Interviewer: The target is a DUF309 domain-containing protein from Chloroflexineae, and the binder is a nanobody.

Target sequence: MGSSDHQCSEAADALVCGIHLFNQGEFWHAHEQWEICWRAAQGMDADFYQALIQSAAALVKWRQGNLRGLRLNWAKAQRRLSRLPSFYRGIDLARLQTAMTALVNDPELASAPVLDLPPAQ

Starting nanobody: QVQLVESGGALVQPGGSLRLSCAASGFIPNVFASSWYRQAPGKEREWVAAIRVRRGELSYEDSVKGRFTISRDDARNTVYLQMNSLKPEDTAVYYCARIGLNSPGDLDYWGQGTQVTVSS

Predicted structure:
């Protein structure tokens, strides 16, 4: 039985757990963790979690070799990112947007983006 | 025009194995990924496995991990799907595809499909 729990069980911890999974290339599981966050979120927080969710969904499609799915999901994430500050909840969203834009423009050679952990507060 | 032809589909008992082949009639440049999809009766086509051509990276749908293996033989312009430990749920028409680097969907190459039936 695989490690399906992915070390995350609470909504307060799900942002960080999703980041660890994302950085390990476990984009589907990162997406699941951030959905926990999204269900409890309102306003700008909801847009933030949806942007992360849609970025992970784009990378799932990229990993599957599905360039149409990559582009469609990234377009959704970009629209949400355009309404957010460049830095939000300890996450450098401008860096994420830059890395994903490069990946979509060069999907064959790009590396998956990496998210920094938010500072401990 | 380059064509993809699948072969190897058959009727097999649960627990059995099959190897599907997908041969291209000529060279296809700028392929991003070679993929297998399947469509069960009454269901939408679903992704099964892919190999990213440049990087060689393999990926699999969760329900087939550990049972199916995608591979390629560049000299023969052929992609394979080795299917082990087959289950009735694997019954479907299997399609191969070559996904172009600049594709919208209508620039991809698709085969005609080969029927796999897993039944006791």
């Amino acid at each position: 039985m695989g490690s399906s729990d992915h070390q995350c069980s609470e909504a307060a911890d799900a942002l960080v757990c999703g980041i660890h999974l994302f950085n390990q290339g476990e984009f589907w599981h990162a997406h699941e963790q951030w959905e926990i966050c999204w269900r409890a979120a309102q306003g700008m927080d909801a847009d933030f979690y949806q942007a992360l969710i849609q970025s992970a969904a784009a990378l799932v499609k990229w990993r599957q070799g599905n360039l149409r799915g990559l582009r469609l999901n990234w377009a959704k994430a970009q629209r949400r990112l355009s309404r957010l500050p460049s830095f939000y909840r300890g996450i450098d969203l401008a860096r994420l947007q830059t890395a994903m834009t490069a990946l979509v423009n060069d999907p064959e050679l790009a590396s998956a983006p990496v998210l920094d952990l938010p500072p401990a507060q | 025009q380059v064509q993809l032809v699948e072969s190897g589909g058959a009727l097999v008992q649960p627990g059995g194995s099959l190897r599907l082949s997908c041969a291209a009639s000529g060279f296809i440049p700028n392929v991003f990924a070679s993929s297998w999809y399947r469509q069960a009766p009454g269901k939408e086509r679903e992704w099964v496995a892919a190999i990213r051509v440049r990087r060689g990276e393999l990926s699999y749908e969760d329900s087939v991990k550990g049972r199916f293996t995608i591979s390629r033989d560049d000299a023969r312009n052929t992609v394979y799907l080795q299917m082990n430990s087959l289950k009735p749920e694997d019954t479907a028409v299997y399609y191969c595809a070559r996904i172009g680097l600049n594709s919208p969907g209508d620039l991809d190459y698709w085969g005609q499909g080969t029927q796999v039936t897993v039944s006791s």

What is the site like?

Designer: It includes the target's helical residues W62, R63, Q64, L67, R68 and R71, the short loop at G65 and N66, and another loop from P107 to A110. Numbering runs sequentially along each chain, with no antibody scheme. However plausible they seem, the structures and binding effects here are all computed, not measured.

Interviewer: The first round edits the nanobody from R to H at position 54 and L to M at position 101. What happens?

Designer: The pair is predicted to weaken binding, so the starting design stays. The binder's R54, in CDR2, lies against target E108 and L109 and forms a salt bridge with E108, while L101 in CDR3 only grazes the site. The variant has no reliable pose. Histidine is mostly neutral, so lost charge is a plausible cause, though methionine may contribute.

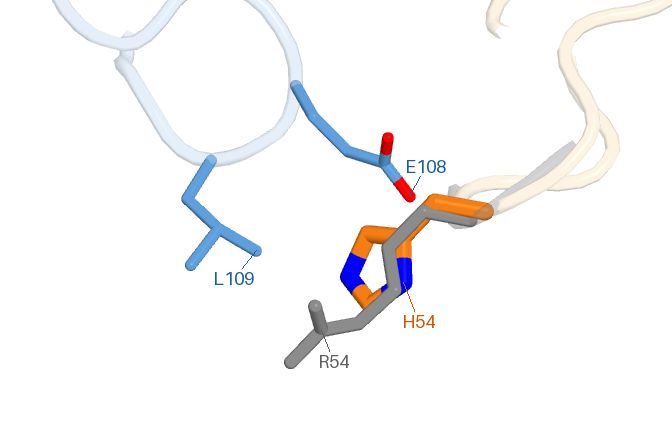
R to H at position 54 near target E108 and L109, with the old side chain gray, the new one orange and target residues blue. These views use one predicted model apiece and draw its polar contacts as dashes; only those that persist from model to model count as bonds in the text.

Interviewer: What about S to Q at position 59?

Designer: It is about level by the score and is not kept. This CDR2 serine hydrogen-bonds to the backbone of target R63, whereas glutamine rests against that residue. One contact may roughly compensate for the other.

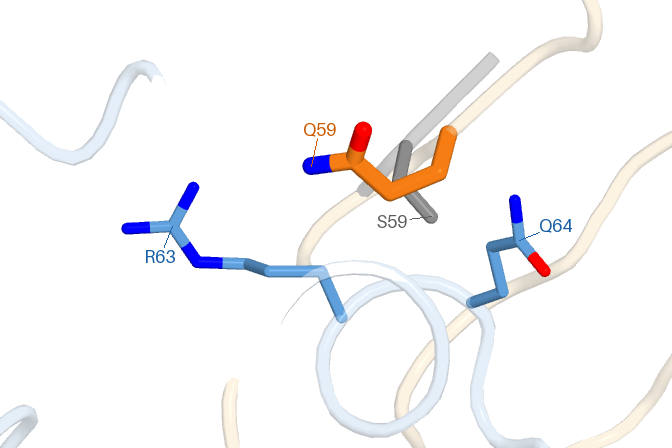
S to Q at position 59, with target R63 and Q64.

Interviewer: And F to N at position 32, with R to V at position 52?

Designer: That is computed to be unfavorable. F32, in CDR1, nestles against target G65, L67, P107 and E108. R52, in CDR2, leans on target W62 and hydrogen-bonds to the backbone of P107. Smaller side chains could forfeit either set of contacts, but the variant cannot be placed with confidence.

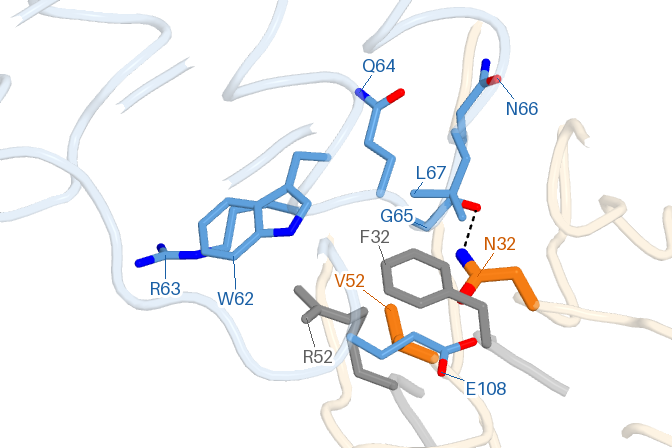
F to N at position 32 and R to V at position 52, with target W62 through L67 and E108.

Interviewer: How does F to W at position 32 fare alongside E to D at position 57?

Designer: The variant is inferior by the score, and its pose is uncertain. Tryptophan is aromatic but may be too bulky for the phenylalanine's space. Aspartate keeps the charge of E57 in CDR2, but has less reach for its salt bridge with target R63. Either could be responsible.

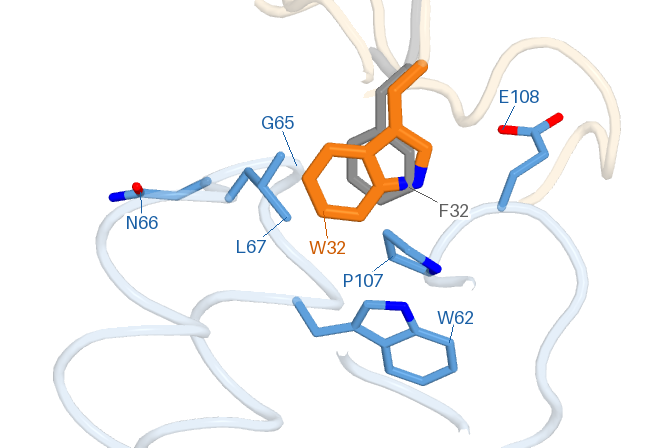
F to W at position 32, with target residues including G65, L67, P107 and E108.

Interviewer: Suppose F to N at position 32 comes with L to H at position 101.

Designer: Binding is predicted to weaken, and no dependable pose emerges. Both original side chains face target L67, P107 and E108, though the leucine only skims them. Polar replacements probably suit the nonpolar part of that patch poorly.

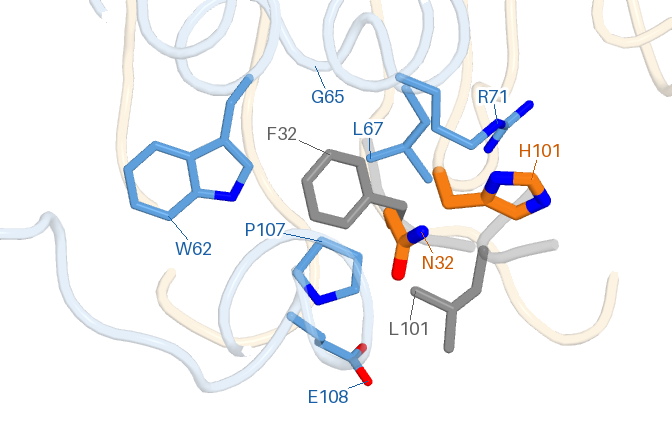
F to N at position 32 and L to H at position 101, laid onto the earlier design's pose near target L67, P107 and E108.

Interviewer: What does V to I at position 31 do?

Designer: It is computed to be roughly neutral, so the start remains the best design so far. This CDR1 valine brushes target E108, and isoleucine has no lasting contact. Elsewhere, binder A50 settles against target Q64 and binder S59 against target R63, without evident benefit.

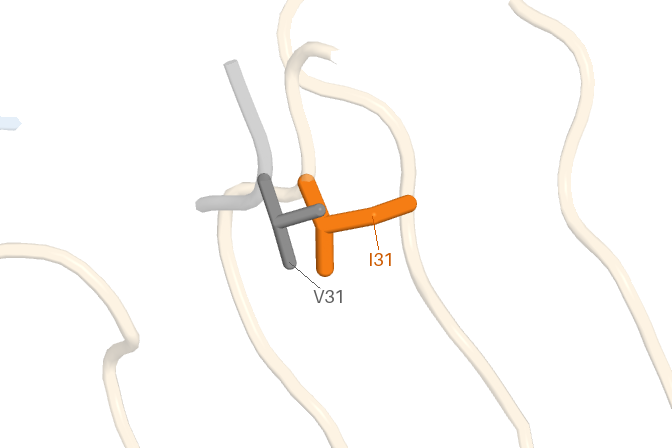
V to I at position 31, with no target residue close enough to be drawn.

Interviewer: This round has G to T at position 100. How does it compare?

Designer: It is superior by the score and becomes the best design so far. Threonine, like glycine, hardly meets target L67, but its CDR3 neighbor I99 now presses against that leucine. Threonine restricts the backbone more than glycine does, so it may help indirectly by steadying the loop.

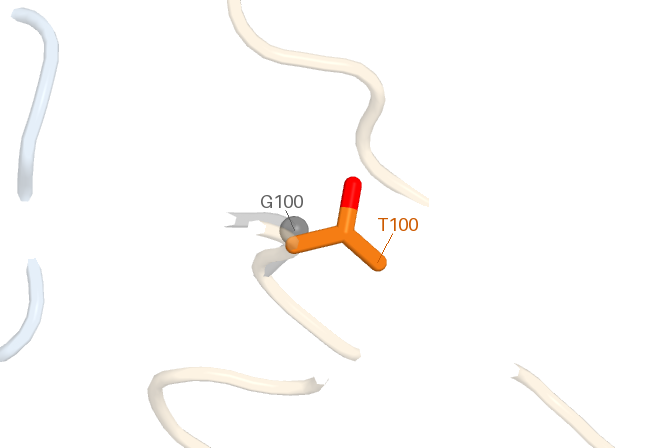
G to T at position 100, with no target residue near enough to show.

Interviewer: With T100 in place, what about F to L at position 32?

Designer: That edit alone is predicted to weaken binding greatly. The ring's contacts with target G65, L67, P107 and E108 give way to an unresolved pose. Since leucine is also nonpolar, the position seems to need phenylalanine's size and flat shape as well.

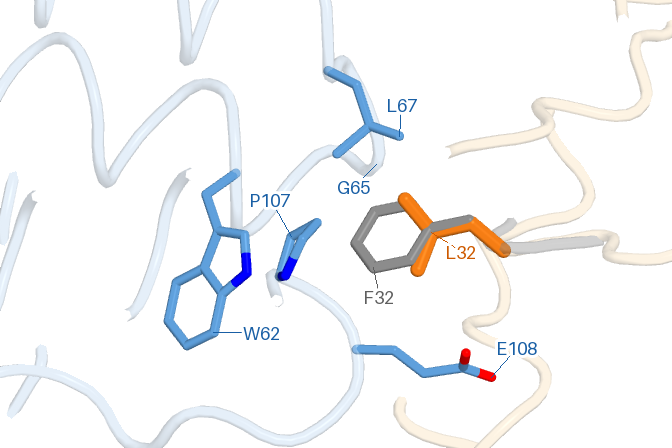
F to L at position 32, laid onto the earlier design's pose beside target G65, L67, P107 and E108.

Interviewer: And R to G at position 54?

Designer: It is computed to be strongly unfavorable. Glycine has no side chain to lie against target E108 or form the salt bridge, and the binder's placement becomes unreliable. This single edit suggests that the charge pairing matters, although added loop flexibility could hurt too.

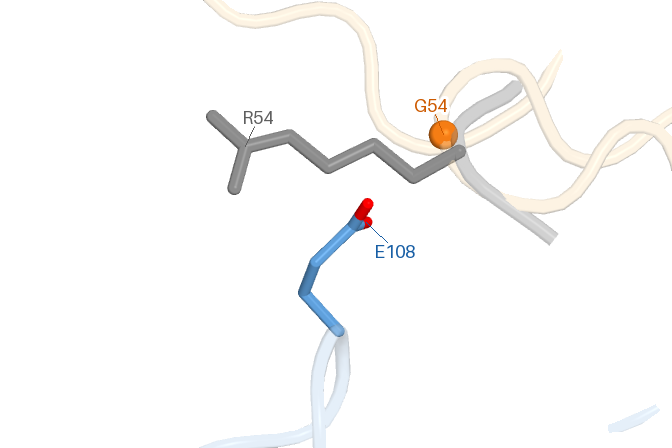
R to G at position 54, with target E108.

Interviewer: Take R to I at position 52, together with L to A at position 107.

Designer: Together they are predicted to strengthen binding, and both carry forward. The arginine's contact with target W62 and hydrogen bond to the P107 backbone are replaced by light isoleucine contacts with W62, R63 and G65. Binder A50 now rests on target Q64. The binder's own position 107, in CDR3, has no steady target contact before or after. These contacts do not clearly explain the gain, and neither edit can take sole credit.

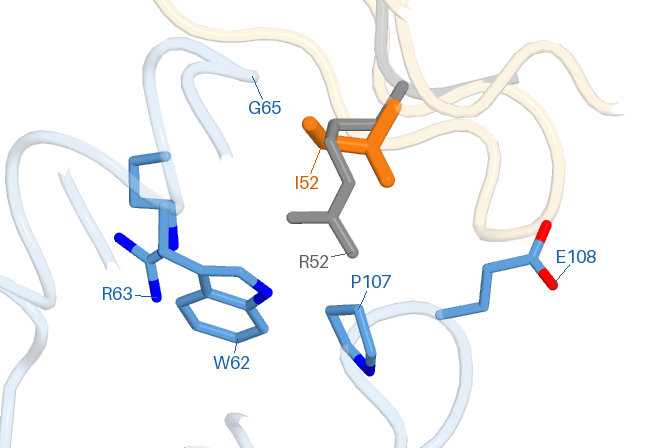
R to I at position 52, with target W62, R63, G65, P107 and E108.

Interviewer: What follows from F to G at position 32 and S to D at position 59?

Designer: The result is far inferior by the score, with no trustworthy pose. Glycine removes the ring that spans both target loops. Aspartate might also disturb the serine's hydrogen bond to the backbone of target R63, but its share is unknown.

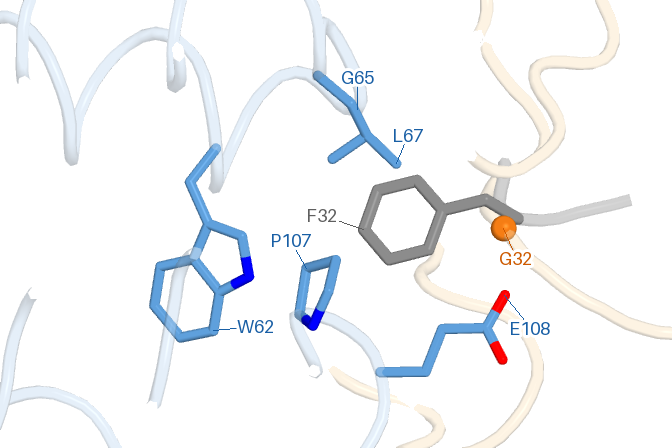
F to G at position 32, near target G65, L67, P107 and E108.

Interviewer: How about R to E at position 55, with L to I at position 101?

Designer: Binding is predicted to weaken sharply. R55, in CDR2, lies along target E108 and hydrogen-bonds to the backbone of L109 and A110, whereas glutamate merely grazes A110. Either residue at binder position 101 contacts target E108. I suspect the charge reversal, since glutamate cannot donate those hydrogen bonds and may repel E108, but the round does not isolate it.

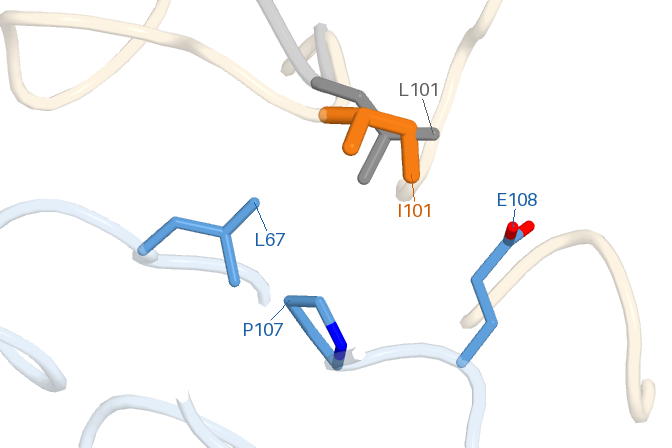
L to I at position 101, with target L67, P107 and E108.

Interviewer: Next come A to L at position 33 and I to V at position 52.

Designer: They are computed to be highly unfavorable, leaving the pose in doubt. A33, in CDR1, sits against target G65, where leucine may not fit. Valine also trims a side chain that only just reaches target W62, R63 and G65, so crowding is only one possible cause.

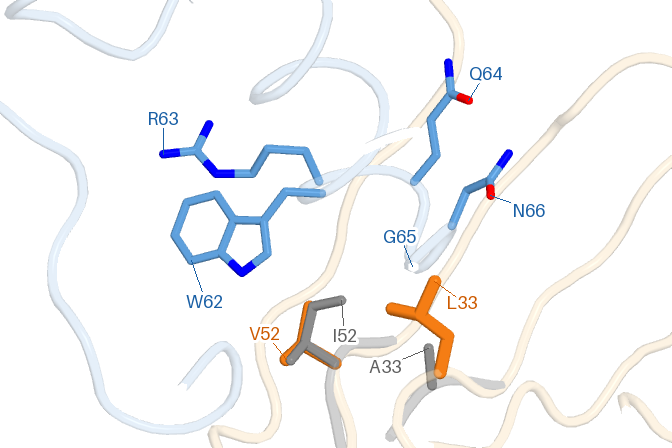
A to L at position 33 and I to V at position 52, laid onto the earlier design's pose by target W62 through N66.

Interviewer: What of F to E at position 32, plus S to P at position 35?

Designer: By the score, that is much inferior to the best design so far, and no clear pose is found. Glutamate would put a charge beside nonpolar target L67 and P107. Proline lacks the hydroxyl of S35, the CDR1 residue that by now hydrogen-bonds to the backbone of target Q64, and it could also distort the nanobody.

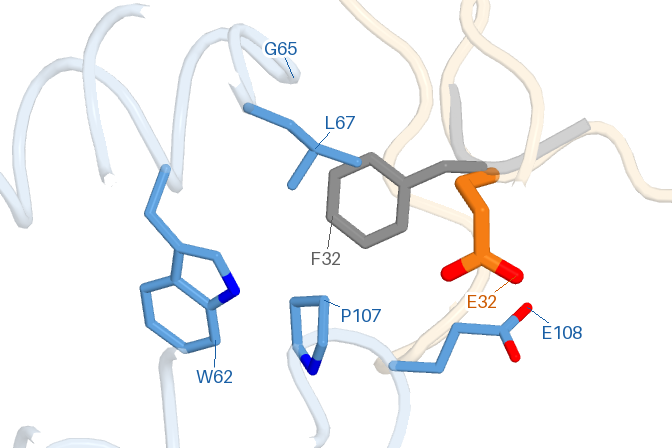
F to E at position 32, laid onto the earlier design's pose near target G65, L67, P107 and E108.

Interviewer: And R to K at position 54, with P to R at position 104?

Designer: This pair is computed to be favorable and joins the best design so far. Lysine keeps the salt bridge with target E108, though the L109 contact goes. In CDR3, a proline that skims target R71 becomes an arginine whose backbone hydrogen-bonds to target R68, and binder D106 gains a hydrogen bond to target N66. Removing proline may let the loop settle better, but the two edits are not separated.

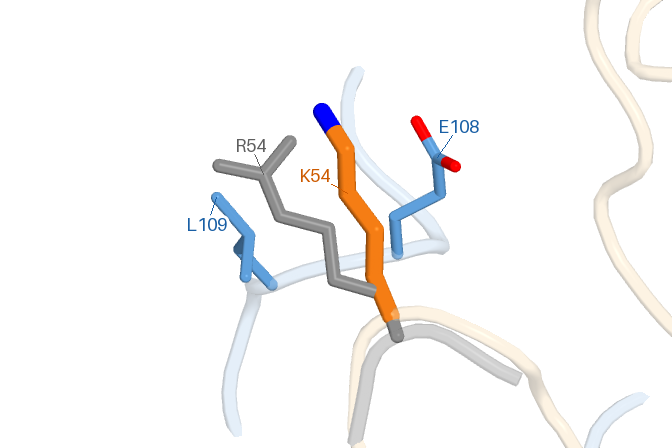
R to K at position 54, with target E108 and L109.

Interviewer: From there, what about F to I at position 32 and E to D at position 57?

Designer: They are predicted to weaken binding substantially. Isoleucine still meets target L67 and E108 but loses G65 and P107, suggesting that a branched chain cannot cover what the ring does. Binder E57 by now only brushes target W62 and R63, and aspartate makes no stable contact.

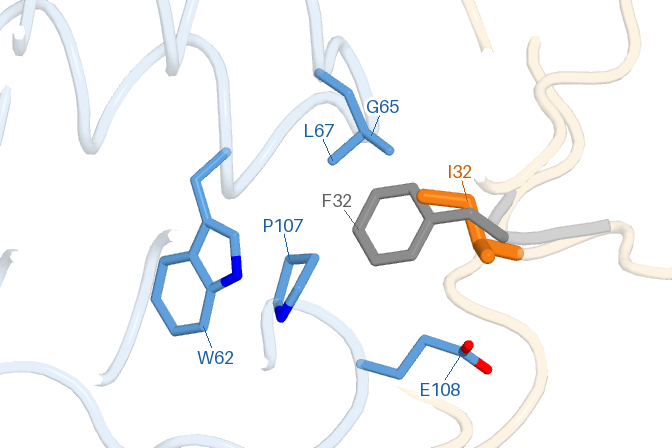
F to I at position 32, with target W62, G65, L67, P107 and E108.

Interviewer: How do I to L at position 99 and S to Y at position 103 fare?

Designer: These CDR3 edits are computed to be unfavorable. Leucine keeps the contact with target G65 but loses L67. Tyrosine lies against target L67 and R71 and hydrogen-bonds to the backbone of target V104, replacing the serine's backbone bond to R71. Meanwhile, binder K54 loses its salt bridge with target E108, and binder L101 and D106 lose their hydrogen bonds to target R71 and N66, respectively. The new contacts may come at the cost of shifting the wider interface.

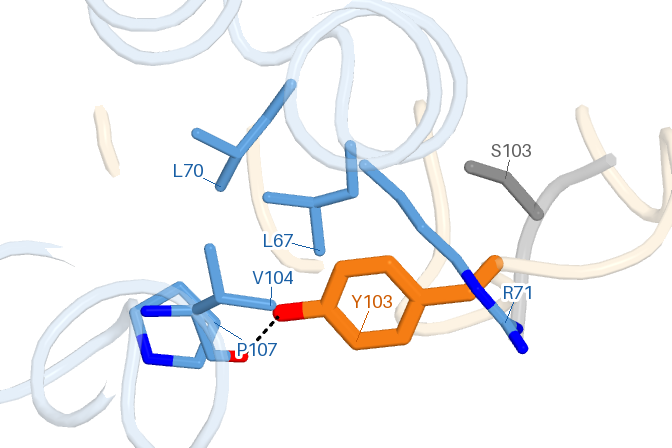
S to Y at position 103, with the old binder laid onto the new pose near target L67, R71 and V104.

Interviewer: Which design ranks highest overall?

Designer: The one combining R to I at position 52, R to K at position 54, G to T at position 100, P to R at position 104 and L to A at position 107. It is far superior to the start by the score, and its interface is predicted with confidence.

Final nanobody: QVQLVESGGALVQPGGSLRLSCAASGFIPNVFASSWYRQAPGKEREWVAAIIVKRGELSYEDSVKGRFTISRDDARNTVYLQMNSLKPEDTAVYYCARITLNSRGDADYWGQGTQVTVSS

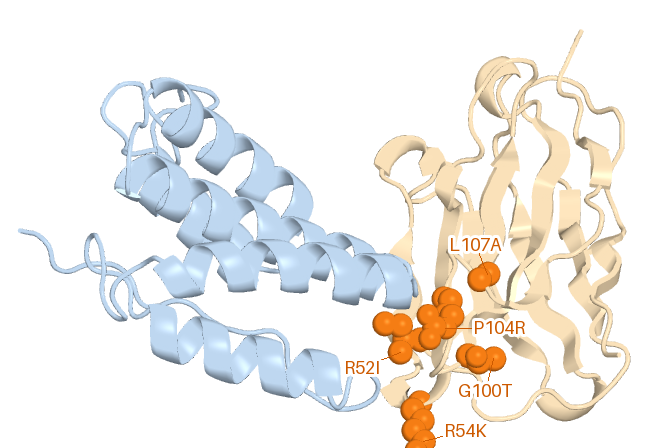
The whole final complex, with the target pale blue, the binder pale orange and side chains that differ from the start as orange spheres.

Interviewer: So what does this target want from a binder?

Designer: The predictions favor phenylalanine at binder position 32, covering target G65, L67, P107 and E108. Every variant replacing it ranks lower, though only leucine is tested alone. They also favor positive side chains facing the target's E108 loop: lysine or arginine at 54 for the salt bridge, and arginine at 55 for hydrogen bonds to the backbone.

Along target R63 to G65, the favored design keeps small residues at binder A33, A50 and S59, with framework W47 holding target Q64. Isoleucine can serve at 52. In CDR3, it has I99 against target L67 with threonine beside it, backbone hydrogen bonds from positions 101, 103 and 104 to target R71 and R68, and D106 bonded to target N66.

The predictions argue against stripping the side chain from 54. Less certainly, because those edits come in pairs, they disfavor negative charge at 55, bulk at 33 or 103, and proline at 35.